# A minibinder against a Barstar family protein from Mesorhizobium

Target sequence: MKLAKIEELLCSTQAPHVIQLLRADDEFVHRLEAAGHSVVHLDGASMRAPSQAFVCFGAAFRFPSSVANYAGFEDWMRDLSWLNTPGAGWVVLIRNARHLLGGERSQRDTLLSSLAAIGGDWAKPVSQGEWWGRPAIPFHTLLIG

Starting binder sequence: DNYEFLLRLAELVLTDIERAKELADEYGYEIVGYEREPDEDETTVTIWIKFKNGPNIFLLEADFTKEEVEALQ

The two are predicted to dock like this:
């Protein structure tokens, strides 16, 4: 599937919510930003353990408070109400992904499964029974390298 | 190396799907779909792999030039 088909997927609320590319250049990333995506940049080489990943995501997404476990991480990632609503949706862009969580497969798979589940949750509109409602919003994680 | 695994998986999907399934299974993944898409000018082939780890489906994309495809044959 060409990059154009990936760009189309990223504008939808559809799974797969985690996509691995072996490579992508800056032009592709610029097109995502030009299309109105909120592209959040992370470096897999800086996230060698789960605690470092929680810190890096917290900095990139400006979490209101620090996170010590996946439950807290997922709670903030499903919220994001302190940030501007993305025009075309969220894209979590992780470069140097071969180094993510020290290349340890079990820990990598746990984080990626969490991000996939988060993307699935964002694909569901939130009820307007409260004062605030939220439509379904695209949320995908894109791994490069 | 996770990069080398993903590259080898994509190469095998291009050349020998049964061996690709065996490799994926060795790493705890199940291939649940794949496609080979040549571009319009036939200069590249794009490989798409959907694979499963638990309840979630992930997508891998890789590109190969015509020359790379021929070298793998």
């Amino acid at each position: 599937m060409k990059l154009a088909k990936i760009e189309e997927l990223l504008c939808s609320t559809q799974a797969p919510h985690v996509i691995q590319l072996l490579r992508a250049d800056d032009e592709f990333v610029h097109r995502l930003e030009a299309a109105g995506h909120s592209v959040v940049h992370l470096d897999g080489a800086s996230m060698r353990a789960p605690s470092q990943a929680f810190v890096c995501f917290g900095a990139a997404f400006r979490f209101p408070s620090s996170v010590a476990n996946y439950a807290g991480f997922e709670d903030w990632m499903r919220d994001l109400s302190w940030l501007n609503t993305p025009g075309a949706g969220w894209v979590v862009l992780i470069r140097n992904a071969r180094h993510l969580l020290g290349g340890e497969r079990s820990q990598r798979d746990t984080l990626l499964s969490s991000l996939a589940a988060i993307g699935g949750d964002w694909a569901k509109p939130v009820s307007q029974g409260e004062w605030w409602g939220r439509p379904a919003i695209p949320f995908h994680t894109l791994l490069i390298g | 190396d996770n990069y080398e695994f993903l590259l080898r998986l994509a190469e095998l999907v291009l050349t020998d799907i049964e061996r690709a399934k065996e490799l994926a299974d060795e790493y705890g993944y199940e291939i649940v779909g794949y496609e080979r898409e040549p571009d319009e000018d036939e200069t590249t082939v794009t490989i798409w792999i959907k694979f499963k780890n638990g309840p979630n489906i992930f997508l891998l994309e890789a590109d190969f030039t015509k020359e790379e495809v021929e070298a793998l044959q």

All structures and binding outcomes described here were computed, and none was measured.

## The first helix and third strand

The first variant changed the binder by L6->V + I57->L + F58->M. L6 had packed on target Q20 and L22, I57 had grazed target P16, and F58 had rested on target V18 and L112. The combination was expected to weaken binding greatly relative to the starting design. No reliable pose emerged, so the loss could not be traced to one replacement.

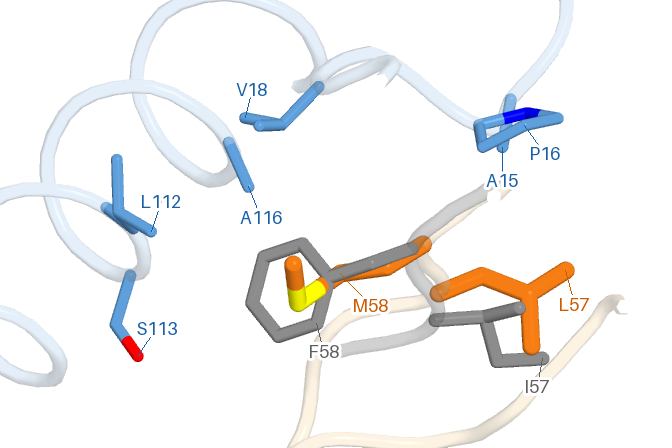
F58->M and I57->L near target P16, V18 and L112, with old side chains gray, new ones orange and target residues blue. The close-ups each come from a single predicted structure, whose polar contacts are dashed; the text follows the consensus of the predictions, so the two can differ.

L6->V + Y27->I + N53->S paired the same valine with changes at Y27, which lay against target R105, and N53, which hydrogen-bonded to target D109. The predicted effect on affinity was strongly detrimental, again without a dependable pose. The shared replacement was a suspect, since valine reaches less far than leucine and suits a helix less well.

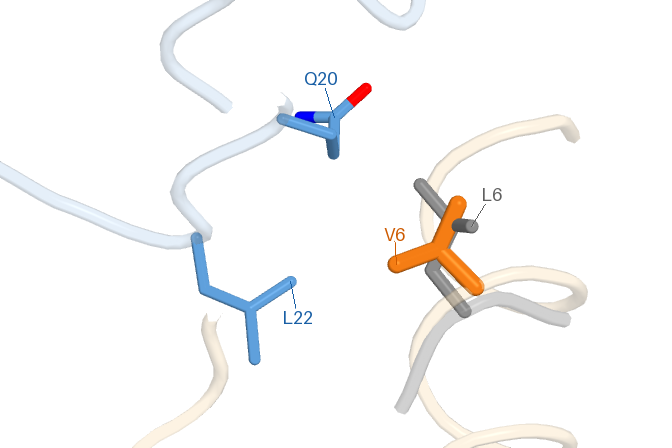
L6->V beside target Q20 and L22.

In G33->D + N56->D + E61->R, G33 had made no lasting contact and N56 had touched target A116. E61, in the third strand, had packed on target L21 and paired its backbone with target Q20. According to the prediction, this variant bound better than the starting design, and it became the running best.

R61 kept those contacts, added backbone pairing with target L22, packed on target L3 and I6, and hydrogen-bonded to the backbone of target M1. D56 touched target S113 as well as A116, while D33 made no steady contact. Arginine's long stem can cover nonpolar groups while its tip reaches a carbonyl, which may have outweighed losses such as the salt bridge from binder E37 to target K5.

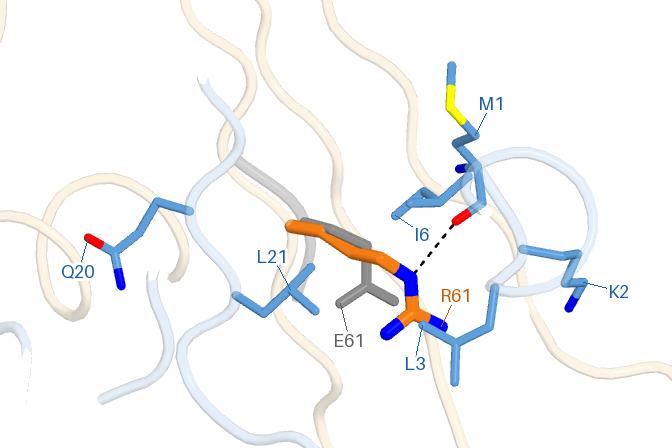
E61->R among target M1, L3, I6, Q20 and L21.

N53->M + F58->V + L60->V altered the hydrogen-bond partner of target D109, the ring on target V18 and L112, and a leucine on target Q20 and L22. Modelled recognition of the target improved over the running best, and all three replacements were carried forward.

M53 spread across target D109, L112 and S113, while V58 retained V18 and V60 retained L22. Contact with target I6 passed from binder R61 to L59. Methionine may have covered surface vacated by phenylalanine, and the valines may have steadied the strand, though their contributions were not separated.

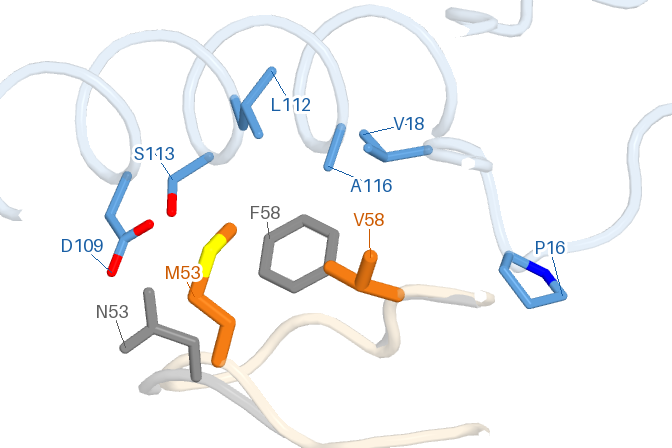
F58->V and N53->M near target V18, D109, L112 and S113.

## Around target L22 and R98

L6->A + Y27->L + P38->G shortened the leucine on target Q20 and L22, removed the ring on target R105, and replaced a proline that skimmed target K2. It rendered the binder much less potent in the prediction. L27 still packed on R105, but A6 hardly reached its partners and G38 had none. Binder D1 also lost its salt bridge to target R98. Like the valine variants, this suggested that position 6 needed leucine's reach.

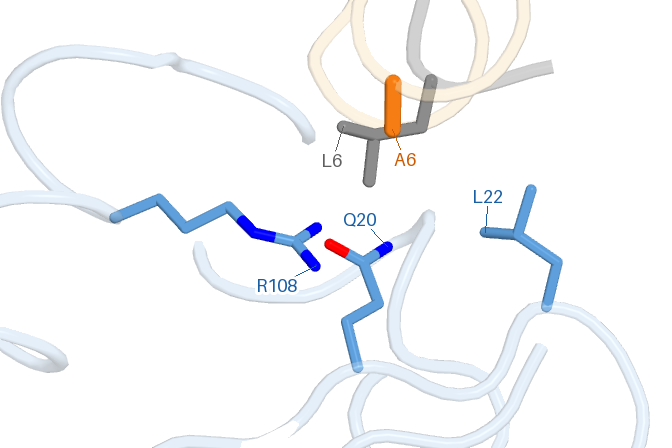
L6->A beside target Q20, L22 and R108.

Y3->D + E37->M + M53->Y changed three contact points. Y3 had packed on target L22, R98 and G145, E37 had hydrogen-bonded to the backbone of target M1, and M53 had covered target D109, L112 and S113. The variant was expected to bind far more weakly and could not be placed reliably. Exchanging a broad ring for a small charged group beside L22 was one plausible cost.

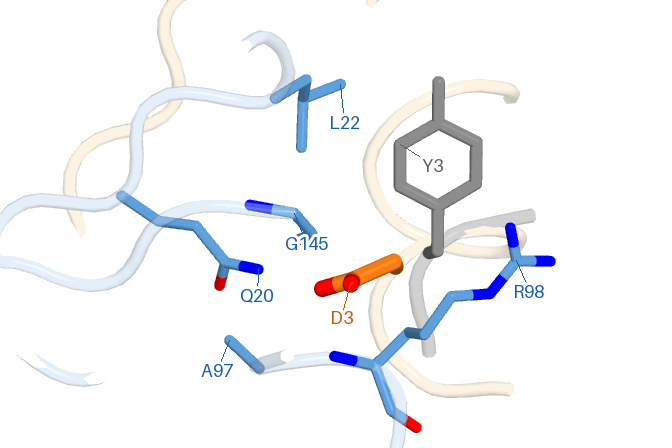
Y3->D laid onto the earlier pose, near target L22, R98 and G145.

In D1->E + L7->Q + P38->K, D1 had formed a salt bridge with target R98, L7 had packed on target L22, and P38 had brushed target K2. The computed effect on affinity was severely detrimental. E1 kept the charge but not the bridge, Q7 scarcely met L22, and K38 found no stable partner. Both charge placement and nonpolar cover probably suffered.

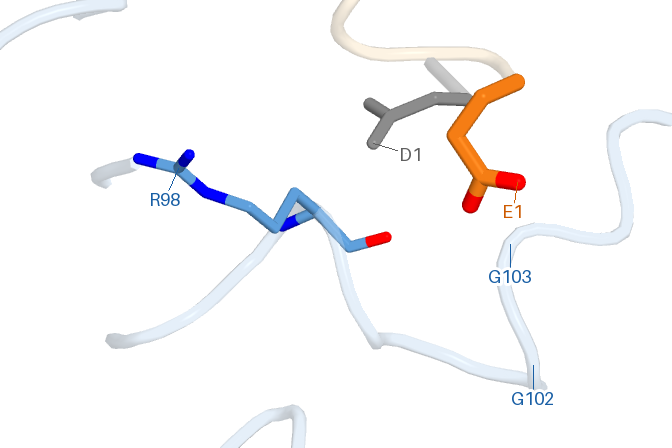
D1->E near target R98, G102 and G103.

E4->Q + A62->G + E68->Q neutralized the salt-bridge partners of target R98 and R23 and removed a methyl group from beside target L22. According to the prediction, it bound much worse than the running best. Neither glutamine held a contact, G62 only grazed L22, and binder L6 and L7 lost their packing on it too. The arginine pairings and the nonpolar cluster apparently weakened together.

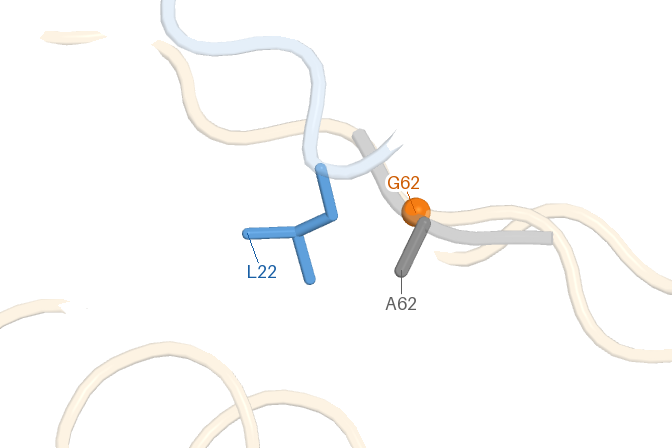
A62->G beside target L22.

## The paired strands and their flanks

D39->E + L59->H + D63->F involved a marginal contact with target K2 and two strand positions. L59 had packed on target M1, I6, P16 and I19 while pairing its backbone with target V18 and Q20, and D63 had made a backbone hydrogen bond to target R23. Predicted recognition was far poorer than in the running best, with no trustworthy pose. Polar histidine may have been ill suited to the nonpolar surroundings of position 59.

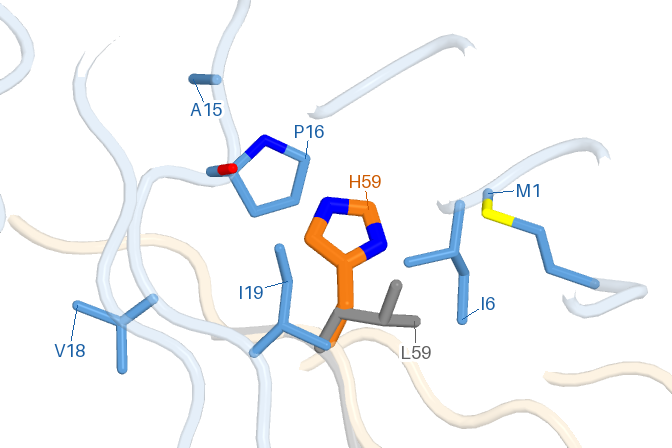
L59->H laid onto the earlier pose, among target M1, I6, P16 and I19.

Y27->F + D39->L + L59->F revisited the residues facing target R105, K2 and the nonpolar patch around I19. In the model it left the binder much less potent, and the pose was uncertain. Phenylalanine kept position 59 hydrophobic, so shape may have mattered too, although the other two replacements could have been responsible.

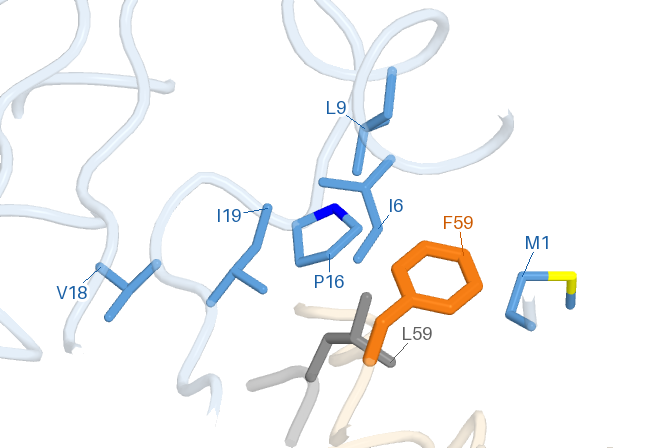
L59->F among target M1, I6, P16 and I19.

N2->D + Y29->D placed acids opposite two arginines. N2 had hydrogen-bonded to target R108, and Y29 had packed on target R105 and D109, with a hydrogen bond to the latter. The pair was expected to weaken binding sharply. New salt bridges did form, D2 with R108 and D29 with R105, but the tyrosine's contacts vanished, as did packing of binder Y27 on R105 and L6 on target Q20. Exposed ion pairs compete with water and probably could not repay that loss.

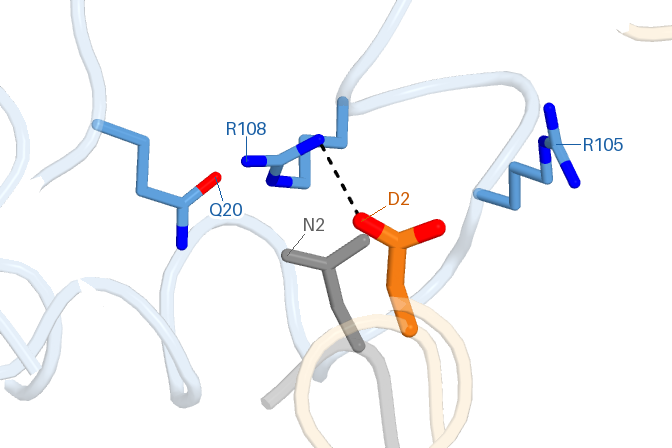
N2->D near target Q20, R105 and R108.

E37->D + L59->R + R61->Y changed three residues that all contacted target M1, with L59 and R61 also pairing with the target's strand. The predicted effect on affinity was heavily detrimental. D37 gained salt bridges to target K2 and K5, and Y61 packed on target I6 and L21, but none of the three still held M1. R59 kept side-chain packing only on target P16 and lost backbone pairing with target V18. The added ion pairs seemed a poor exchange for nonpolar burial.

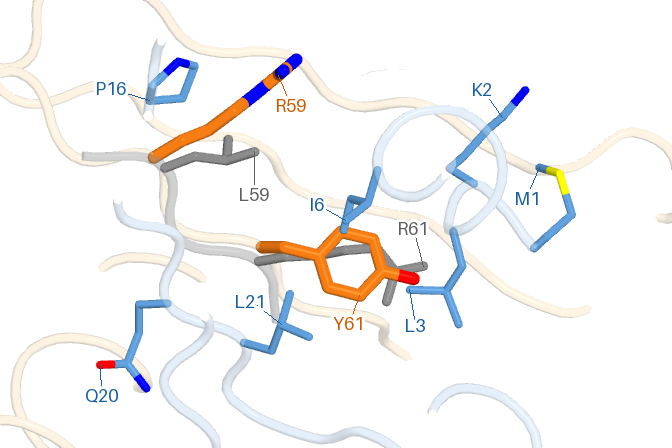
R61->Y and L59->R near target M1, I6, P16, Q20 and L21.

In D39->S + M53->Q + A62->R, D39 had just reached target K2, M53 had lain on target D109, L112 and S113, and A62 had sat against target L22. According to the prediction, the variant bound far worse than the running best. It had no credible pose, so crowding of L22 by a long, charged arginine remained only a possibility.

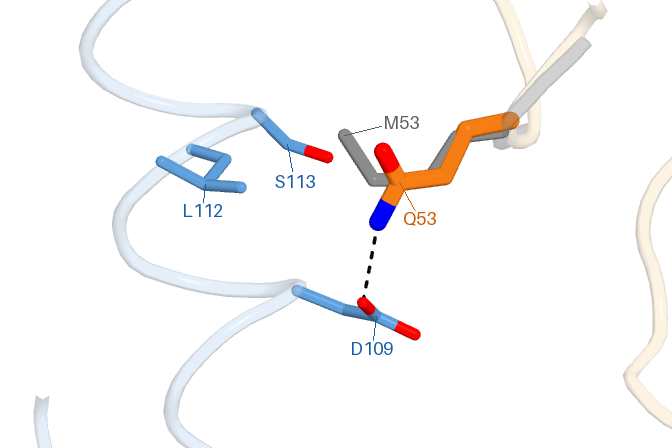
M53->Q near target D109, L112 and S113.

E4->D + E37->G + L59->E altered the salt bridge to target R98, a hydrogen bond to target M1, and the leucine on target M1, I6, P16 and I19. Computed recognition fell well below that of the running best. D4 and G37 made no steady contacts. E59 preserved both backbone pairings but packed only on P16, suggesting that strand pairing could not make up for the lost side-chain contacts.

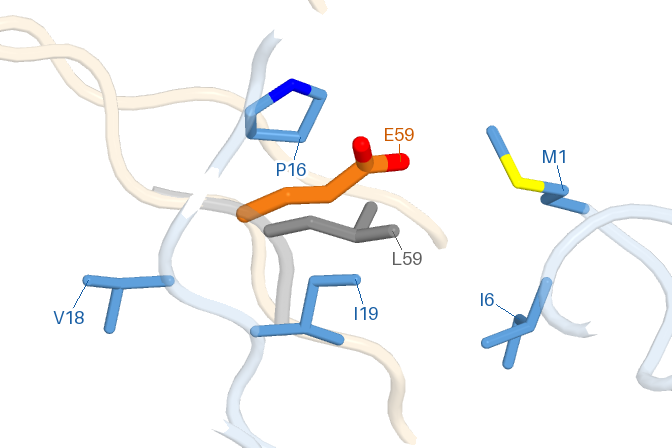
L59->E among target M1, I6, P16, V18 and I19.

## The target's N-terminus and the L22 patch

Y3->F + E37->R removed the hydroxyl from the ring on target L22, R98 and G145, and reversed the charge of a hydrogen-bond partner of target M1. It was predicted to render the binder far less potent, and no pose was dependable. Arginine near target K2 and K5 may have been repelled, but a role for the hydroxyl could not be excluded.

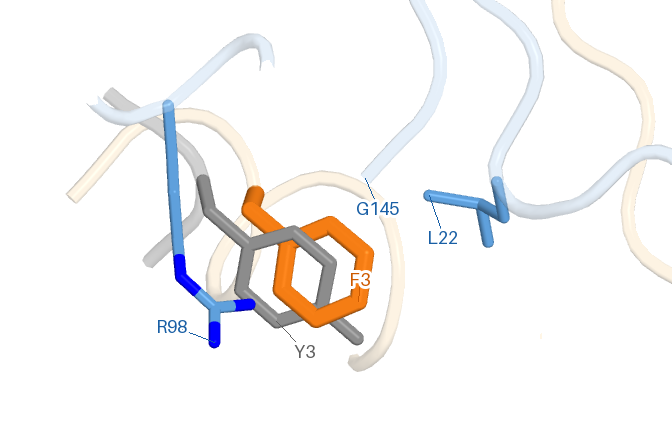
Y3->F beside target L22, R98 and G145.

N2->L + L7->Y + A62->Q replaced a polar partner of target R108 and enlarged two residues on target L22. The variant was expected to bind much more weakly. All three still packed on their partners, but the hydrogen bond to R108 disappeared, along with those from binder D56 to target S113 and the salt bridge from binder D1 to target R98. Extra bulk around L22 may have disturbed the fit.

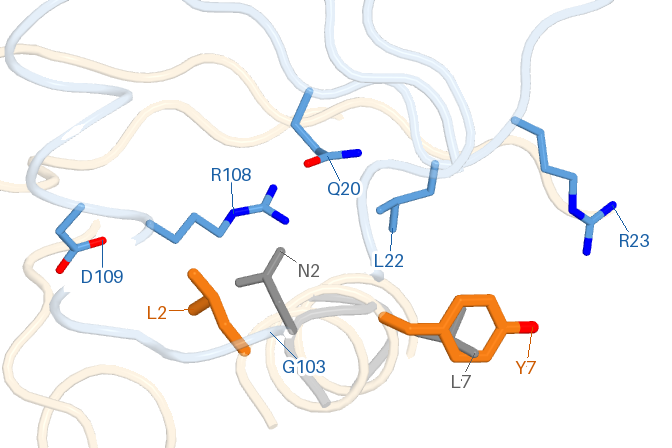
N2->L and L7->Y near target Q20, L22, R23 and R108.

W48->Y + M53->D changed a second-strand ring on target M1 and the methionine on target D109, L112 and S113. The predicted effect on affinity was beneficial, and this variant became the running best.

Y48 packed on target P16, while binder E35 and T46 gained hydrogen bonds to the backbone of target M1, with T46 also packing on it. The smaller ring may have let the target's N-terminus settle against the sheet. D53 made no steady contact, so methionine's packing had been dispensable here, and the contacts did not show whether aspartate itself helped.

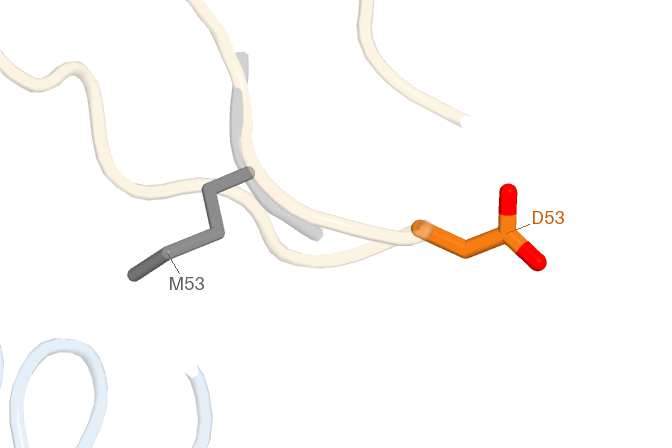
M53->D with the old binder laid onto the new pose and no target residue close enough to be drawn.

Y3->D + R61->F + F64->Y replaced the ring on target L22, R98 and G145, the arginine spanning target M1, L3 and L21, and a residue at the fringe of target R23. According to the prediction, it bound much worse than the running best, and no firm pose was found. This echoed the earlier variants with aspartate at 3 or a ring at 61. Phenylalanine could not have supplied arginine's side-chain hydrogen bonding.

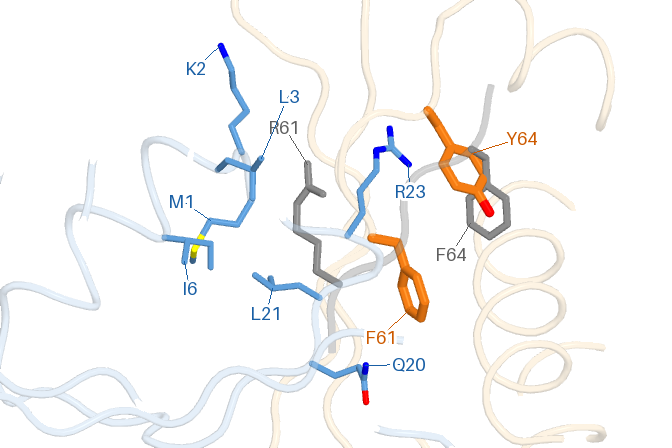
R61->F and F64->Y near target M1, L3, L21 and R23.

L7->A + Y27->N reduced the side chains on target L22 and R105. Modelled recognition was far poorer than in the running best. The pose shifted: A7 still touched L22 and N27 made a backbone hydrogen bond to R105, but binder L6 lost target L22, Y29 lost its packing on target D109, and E35 lost target M1. The larger residues had probably helped to set the binder's orientation.

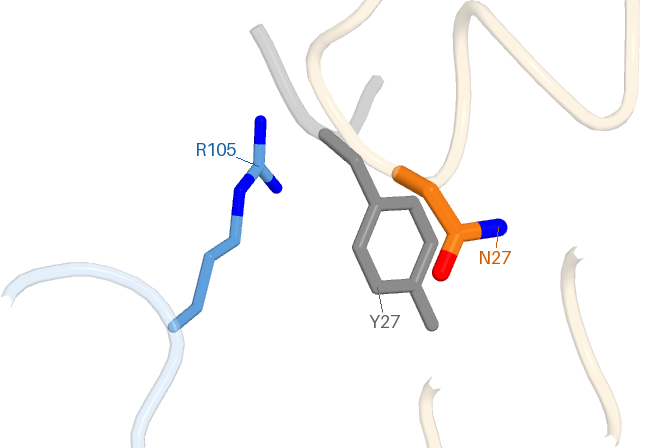
Y27->N beside target R105.

## What the target asked of a binder

The overall best was the W48->Y + M53->D variant, which had a confidently modelled interface and was predicted to bind far better than the starting design. From that start it differed by G33->D + W48->Y + N53->D + N56->D + F58->V + L60->V + E61->R.

Final binder sequence: DNYEFLLRLAELVLTDIERAKELADEYGYEIVDYEREPDEDETTVTIYIKFKDGPDIVLVRADFTKEEVEALQ

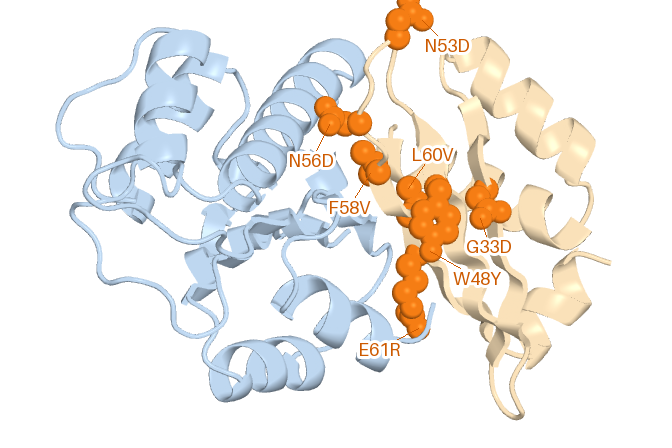
The whole final complex, with the target pale blue, the binder pale orange and side chains that differ from the start as orange spheres.

Because replacements always came in groups, preferences at single positions remained inferences. The predictions favored a binder strand paired with target V18, Q20 and L22, carrying leucine at 59 for the nonpolar patch around target I19 and a long, hydrogen-bonding arginine at 61 for target M1, L3 and L21. Valines served at 58 and 60. Binder E35, E37 and T46 offered polar groups to the backbone of target M1, with Y48 resting on target P16.

Around target L22, the predictions favored closely fitted packing from binder Y3, L6, L7 and a small A62. They also favored tyrosines at 27 and 29 against target R105, and acids at the rim, with binder D1 facing target R98, D39 facing K2, and D63 and E68 facing R23. Position 53 needed no direct contact. The changes to avoid, on these predictions, were shrinking or enlarging the residues around target L22, putting charges or rings at binder 59, and giving up packing to gain exposed salt bridges.